Scientist: A glutamate on our target, a bacterial YheU family protein, sits where both chains of an antibody Fv meet it.

The target sequence is: MMDIPYTEISEEALKAIIQEYITREGTEYGIKEYSFEQKIEQIKQQLLKGDIKINFDDETQTCNLVPNR

The starting Fv is: VH: QVQLQQSGPRLVRPSQTLSLTCAISGDSVSRGGVSYSWIRQSPSRGLEWLGRTFYLSTWVNDYAVSVKSRITVNPDTSRNQFTLQLNSVTPEDTALYYCARRPINSNAPLAGAFDYWGQGTLVTVSS VL: QSALTQPASVSGSPGQSITISCTGTSSDVGRYNYFNWYQQHPDKAPKVLLYEVSKRPSGVSSRFSGSKSGNTASLTISGLQAEDQADYHCSSFAKDAQIVFGGGTKLTVL

The predicted pose of the binder on its target:
């Protein structure tokens, strides 16, 4: 389990990581109710609250936003 | 065991580009949860972090504010190495240059510390 | 000019305790627990002495201890020995994914 503290990541890099995740999971957002920037901000707020964390899966080489227990 | 082996020229003229290479064995430049950095040391400034590269689904680069306009750090996965390019050098860039590894996985031993260092390359910038 | 402030030199006699300070700001030392001490002997690369403020890597003597309060961290070396004569560098993670070092402290064992 490779947990990456979001505080290790610059604002610009975090945005890129979140953007890659949203793009990869894009079929889950069938309706465009939120702008890309709004979705990024929602994810940032969940990270700040501790609701989710950044996890890197070494086998799939993917960075994922997963619940904190 | 992780080893970092540096190479590159030791003399560079002012206004040219300083280029150094760090070859990695015992680890991968693309291993998630670790980052690879360039650090230099001089008598006047001590140790100075210059920049890093690491992979988290995308490549991430972070650069020290003092050199951000002149620096590039590039990973090379096929050769398992990473490079420093520092443009427009002046004699103030004369220093002992190190590459180093830093775990960013919060569960890793020595998380947040530079745990492996290259042997150092003294680079002189003079005309 | 170093981002973190350390004394330029410190000295002590064998068996004594000494403390090296490292002062930063609320954007680095005061904000992050990714704060480390490195020991550097002449002509060698720095070696991790303490990480995450006070954690000791395997093989580092319990004579080395670290603490942090506000924007200032401290390295304490108890039972000073001749081999402790070296340069000591502090380092902290900082805002905007920066990493900063102190100017270094030369420890002389008298």

What surrounds that glutamate?

Colleague: Numbering each chain sequentially, it is target Glu8, which forms salt bridges with heavy-chain Arg52 and Arg102. Nearby, CDR-H2 meets a hydrophobic patch, and CDR-H3 follows the target's N-terminal strand. All structures and binding effects here are computed rather than measured, and may be mistaken.

Scientist: With the start as our baseline, would heavy-chain Gly32Glu outcompete it?

Colleague: No, it is predicted to lose heavily. This CDR-H1 glycine just brushes target Met2, Phe56 and Asp58, and the candidate has no reliable placement. Glutamate may crowd the site or repel Asp58.

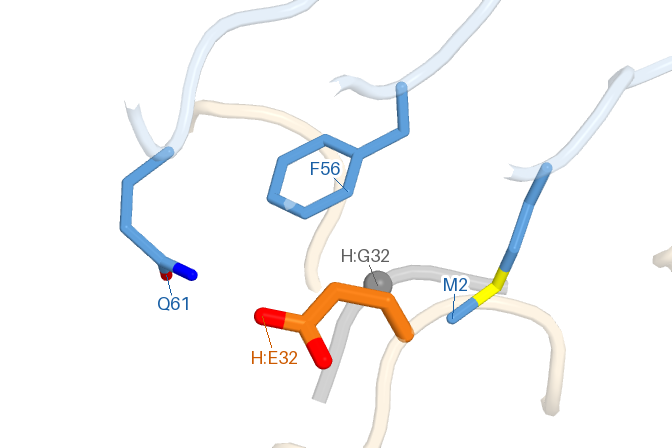
Heavy-chain Gly32Glu is shown with the old residue gray, the new one orange, and target Met2, Phe56 and Gln61 blue. Dashes in these pictures mark polar contacts in a single prediction; some don't hold up in repeat predictions, and the text doesn't count them.

Scientist: Is heavy-chain Leu56Asn beneficial, detrimental or neutral?

Colleague: Strongly detrimental, by prediction. This CDR-H2 leucine nestles among target Ile4, Ile17, Phe56 and Cys63. With asparagine, the binding mode is uncertain. It is similar in size, but its amide would probably give up water without finding hydrogen-bond partners there.

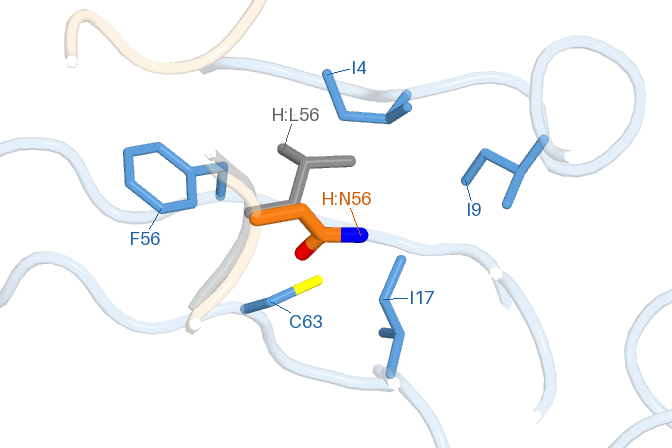
Heavy-chain Leu56Asn is overlaid on the baseline pose beside target Ile4, Ile17, Phe56 and Cys63.

Scientist: Is heavy-chain Leu56Trp favourable or unfavourable for binding?

Colleague: Very unfavourable, as modelled. Leucine's fit in that patch gives way to no dependable arrangement. Tryptophan is hydrophobic too, so its large, rigid ring is the likely problem.

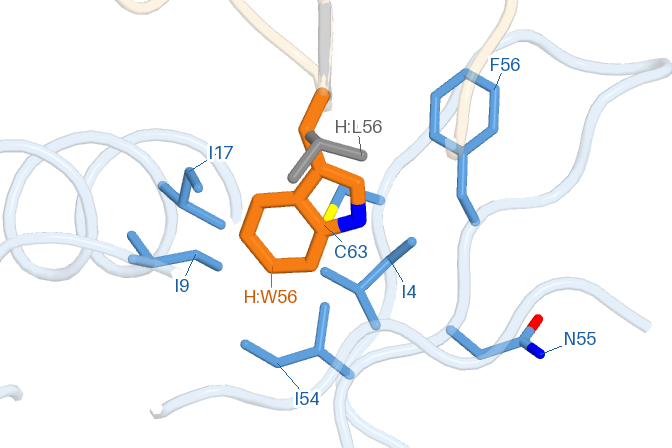
Heavy-chain Leu56Trp is overlaid on the baseline pose beside target Ile4, Ile17, Ile54, Phe56 and Cys63.

Scientist: How does heavy-chain Arg52Tyr affect affinity?

Colleague: Predicted affinity falls sharply. From CDR-H2, arginine both pairs with the charge of target Glu8 and hydrogen-bonds to its backbone. The tyrosine candidate cannot be placed with confidence, plausibly because a neutral ring cannot reproduce that grip.

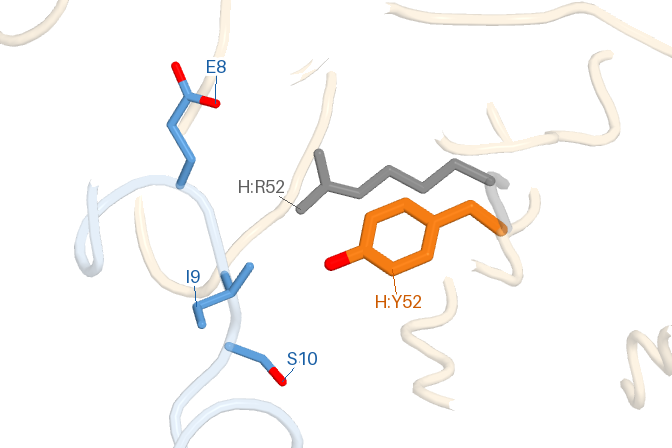
Heavy-chain Arg52Tyr is shown with target Glu8, Ile9 and Ser10.

Scientist: True or false: heavy-chain Gly33Arg would boost affinity.

Colleague: False; computed affinity stays level. The CDR-H1 glycine skims target Met2 and Ile4, whereas arginine rests against Met2 and forms a salt bridge with target Asp58. Other contacts appear, including a salt bridge from heavy-chain Lys68 to target Glu12, but heavy-chain Tyr55 leaves target Phe56. Gains and losses may cancel, and exposed salt bridges often add little. The start remains the baseline.

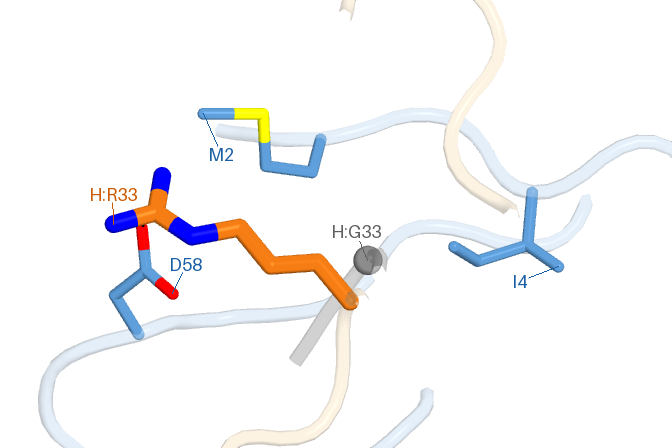
Heavy-chain Gly33Arg is shown with target Met2, Ile4 and Asp58.

Scientist: What is the binding outcome of heavy-chain Ser57Gly?

Colleague: A predicted improvement, so it enters the baseline. The CDR-H2 serine lies against target Thr62 and Cys63 and hydrogen-bonds to the Cys63 backbone. Glycine only grazes target Glu20, Phe56, Gln61 and Cys63. The contacts do not explain the gain; perhaps glycine allows a more comfortable turn in the loop.

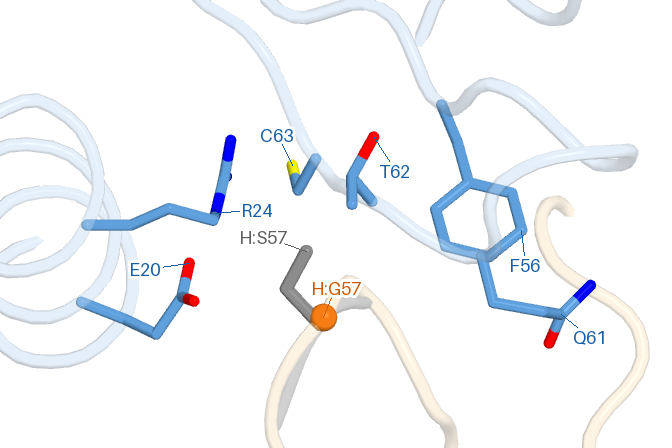
Heavy-chain Ser57Gly is shown with target Glu20, Phe56, Gln61, Thr62 and Cys63.

Scientist: Would heavy-chain Asn105Leu outcompete this new baseline?

Colleague: No, it is expected to lose. The CDR-H3 asparagine touches target Met2, and leucine adds Ile4. However, neighbouring heavy-chain Ser106 loses a hydrogen bond to the target's Asp3 backbone and its contact with Pro5. The added hydrophobic contact seems to disturb the loop's alignment along the strand.

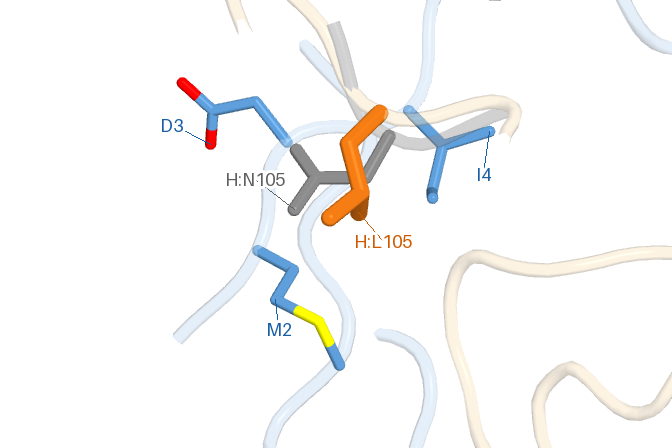
Heavy-chain Asn105Leu is shown with target Met2, Asp3 and Ile4.

Scientist: Which label suits heavy-chain Thr58Leu: beneficial, detrimental or neutral?

Colleague: Beneficial in the prediction, and it is carried forward. Threonine in CDR-H2 touches target Ile17, while leucine covers both Ala16 and Ile17. Heavy-chain Leu56 and Val60 give up their contact with Ile17, so the longer nonpolar side chain may simply be better placed to cover this face of the helix.

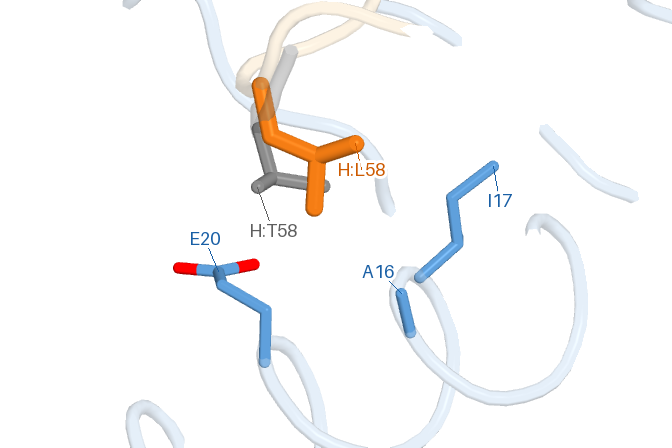
Heavy-chain Thr58Leu is shown with target Ala16, Ile17 and Glu20.

Scientist: Would you call light-chain Phe93Leu favourable or unfavourable?

Colleague: Favourable, as computed, and it joins the baseline. The CDR-L3 phenylalanine leans on target Glu8; leucine keeps that contact and adds Thr7. Heavy-chain Asn107 also gains a hydrogen bond to the target's Met1 backbone. A smaller side chain may let the target settle more closely between the chains.

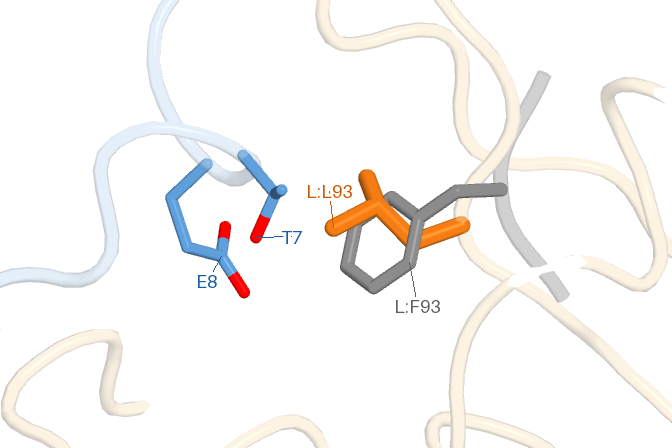
Light-chain Phe93Leu is shown with target Thr7 and Glu8.

Scientist: What does heavy-chain Val60Tyr do to affinity?

Colleague: Nothing discernible is predicted. The CDR-H2 valine meets target Ala13, and tyrosine extends to Ile17. But heavy-chain Leu58 loses target Ala16 and Ile17, and heavy-chain Asn105 loses its hydrogen bond to the target's Asp3 backbone. The ring appears to trade contacts with its neighbour, and valine stays.

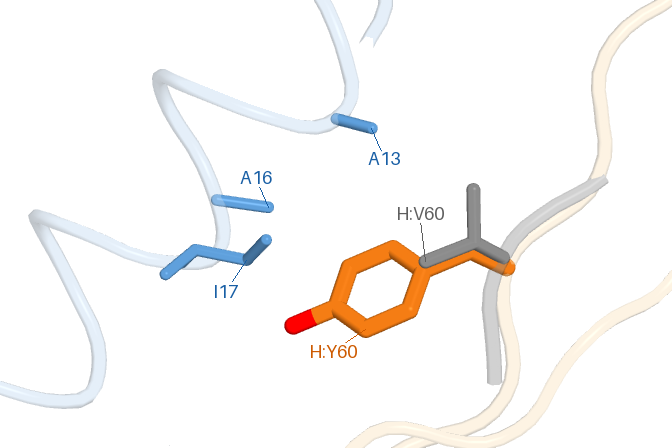
Heavy-chain Val60Tyr is shown with target Ala13, Ala16 and Ile17.

Scientist: True or false: light-chain Ala97Trp would raise affinity.

Colleague: False; modelled affinity goes down. The CDR-L3 alanine sits against target Ser10. Tryptophan keeps that, reaches target Glu8 and hydrogen-bonds to the Thr7 backbone, while light-chain Tyr34 also engages Glu8. Yet light-chain Leu93 loses Glu8, and heavy-chain Asn105 and Asn107 lose their bonds to the target backbone. The bulk probably shifts the target at a cost exceeding the gains.

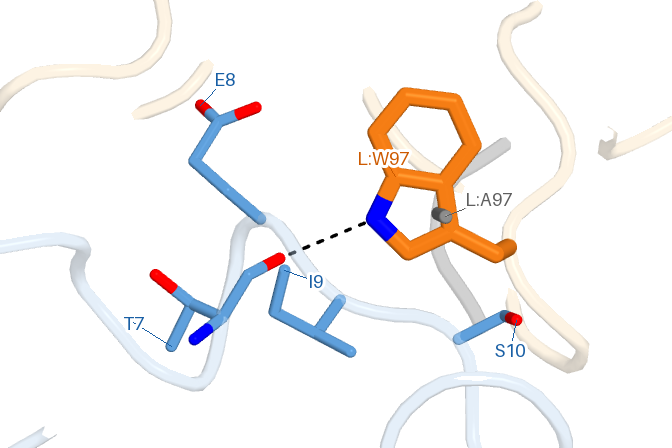
Light-chain Ala97Trp is shown with target Thr7, Glu8, Ile9 and Ser10.

Scientist: How does binding turn out with light-chain Asp96Glu?

Colleague: No meaningful shift is predicted. Either CDR-L3 residue touches target Ser10 and hydrogen-bonds to the Glu11 backbone. Glutamate also lies against target Glu11, bringing like charges close, while light-chain Ala97 loses Ser10 and heavy-chain Asn107 gains a bond to target Asp3. These effects may balance, and aspartate stays.

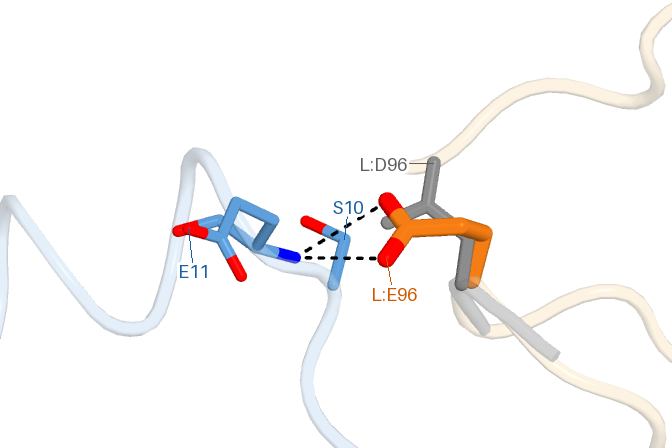
Light-chain Asp96Glu is shown with target Ser10 and Glu11.

Scientist: Would the light-chain Tyr34Met candidate outcompete the baseline?

Colleague: Plausibly not; they are predicted to be evenly matched. The CDR-L1 tyrosine touches and hydrogen-bonds to target Thr7, whereas methionine hardly reaches target Glu8. Heavy-chain Asn105 also loses its bond to target Asp3. Tyrosine is retained, though its hydrogen bond may be worth little more than one to water.

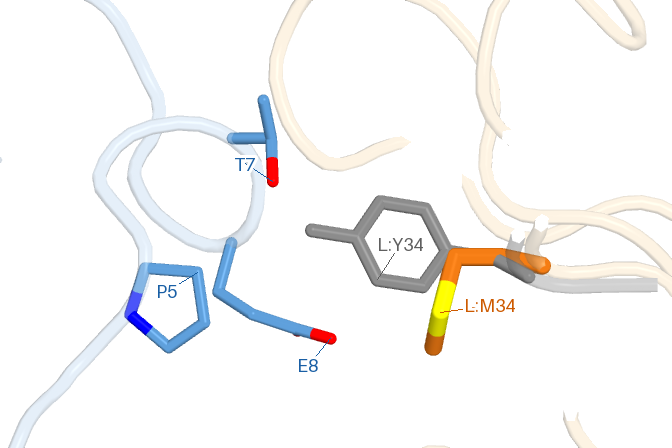
Light-chain Tyr34Met is shown with target Pro5, Thr7 and Glu8.

Scientist: Beneficial, detrimental or neutral: heavy-chain Ser30Lys?

Colleague: Neutral, by prediction, so serine stays. Both residues make only glancing contact with target Gln61. This CDR-H1 position seems too peripheral for the added length and charge to matter.

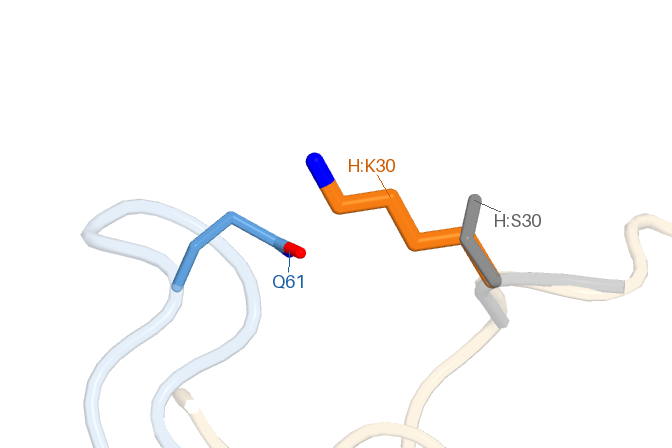
Heavy-chain Ser30Lys is shown with target Gln61.

Scientist: Is heavy-chain Leu56Phe a favourable or unfavourable replacement?

Colleague: Highly unfavourable, as computed. Leucine now contacts target Ile4, Phe56 and Cys63, and phenylalanine adds Ile17 and Ile54. Meanwhile, heavy-chain Asn105 and Asn107 lose their hydrogen bonds to the backbone of target Asp3 and Met1. The ring may wedge into the patch, touching more while fitting less well.

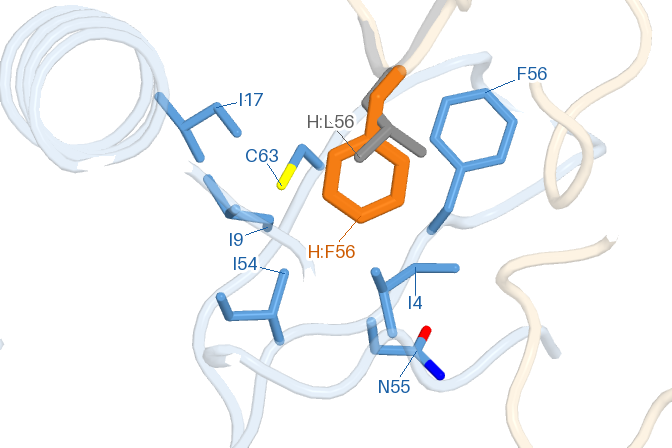
Heavy-chain Leu56Phe is shown with target Ile4, Ile17, Ile54, Phe56 and Cys63.

Scientist: What effect does heavy-chain Asn105Asp have on affinity?

Colleague: No discernible one is expected. Aspartate preserves the contact with target Met2 and the hydrogen bond to the Asp3 backbone, while heavy-chain Asn107 switches its bond from target Met1 to Asp3. Unlike leucine, this polar near-match for asparagine apparently keeps the loop aligned. The baseline is unchanged.

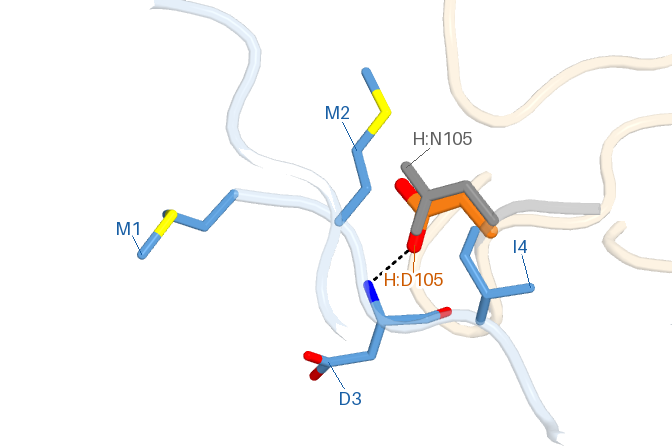
Heavy-chain Asn105Asp is shown with target Met1, Met2, Asp3 and Ile4.

Scientist: True or false: heavy-chain Leu56Asp would increase affinity.

Colleague: False; predicted affinity drops steeply. Where leucine fits against target Ile4, Phe56 and Cys63, aspartate yields no trustworthy complex. Burying a charge on that nonpolar surface is probably too costly.

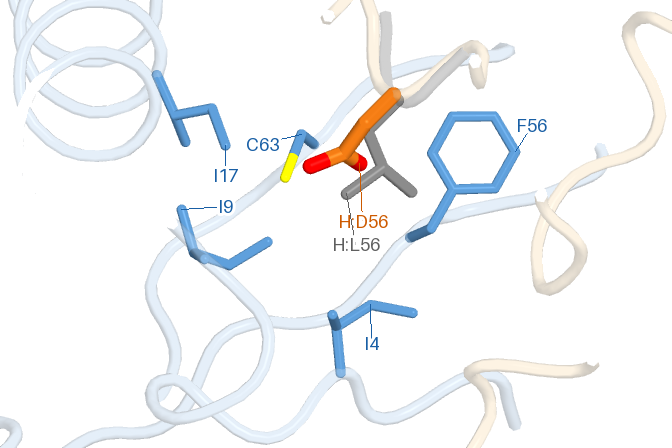
Heavy-chain Leu56Asp is overlaid on the baseline pose beside target Ile4, Ile17, Phe56 and Cys63.

Scientist: What is the outcome for heavy-chain Phe54Leu?

Colleague: No meaningful shift in modelled binding. The CDR-H2 phenylalanine rests on target Ile9, while leucine makes no lasting contact. Heavy-chain Tyr55 gains target Gln61, but heavy-chain Asn105 and Ser106 lose contacts with target Asp3 and Pro5, respectively. The Ile9 contact seems dispensable, although phenylalanine stays.

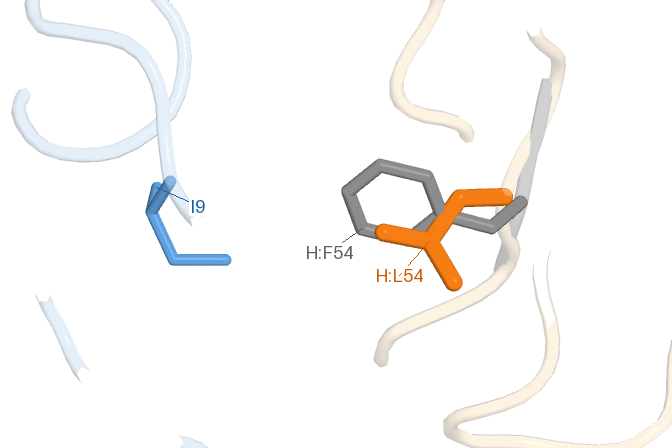
Heavy-chain Phe54Leu is shown with target Ile9.

Scientist: Which candidate ranks highest overall?

Colleague: The one combining heavy-chain Ser57Gly and Thr58Leu with light-chain Phe93Leu. It is predicted to bind far better than the start, with a confidently modelled interface.

Its sequence is: VH: QVQLQQSGPRLVRPSQTLSLTCAISGDSVSRGGVSYSWIRQSPSRGLEWLGRTFYLGLWVNDYAVSVKSRITVNPDTSRNQFTLQLNSVTPEDTALYYCARRPINSNAPLAGAFDYWGQGTLVTVSS VL: QSALTQPASVSGSPGQSITISCTGTSSDVGRYNYFNWYQQHPDKAPKVLLYEVSKRPSGVSSRFSGSKSGNTASLTISGLQAEDQADYHCSSLAKDAQIVFGGGTKLTVL

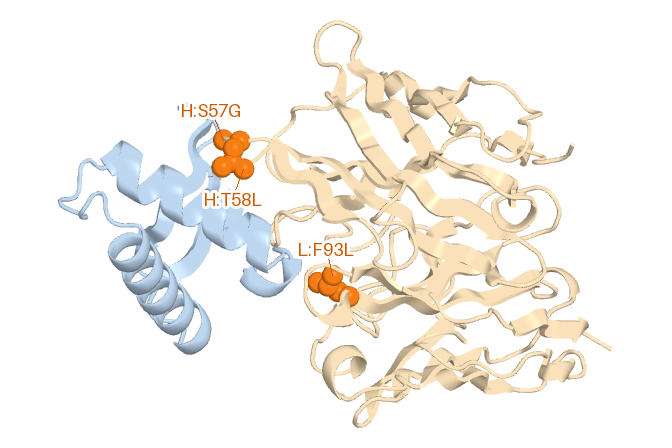
The whole final complex shows the target in pale blue and the binder in pale orange, with side chains that differ from the start as orange spheres.

Scientist: So what does this target want from a binder?

Colleague: The predictions favour a positive charge at heavy-chain Arg52, holding target Glu8 alongside heavy-chain Arg102, and a medium-sized aliphatic side chain at heavy-chain Leu56, against target Ile4, Phe56 and Cys63. Around these anchors, they prefer glycine at heavy-chain 57, leucine at heavy-chain 58 on the target helix, and leucine at light-chain 93 beside target Thr7 and Glu8. They also favour keeping CDR-H3 along the target's N-terminal strand, with a small polar residue at heavy-chain 105 and heavy-chain Ser106 bonded to the backbone.

They argue against polar, charged or aromatic replacements at heavy-chain 56, tyrosine at heavy-chain 52, glutamate at heavy-chain 32, leucine at heavy-chain 105 and tryptophan at light-chain 97. A larger side chain that adds contacts needs checking for what it displaces elsewhere.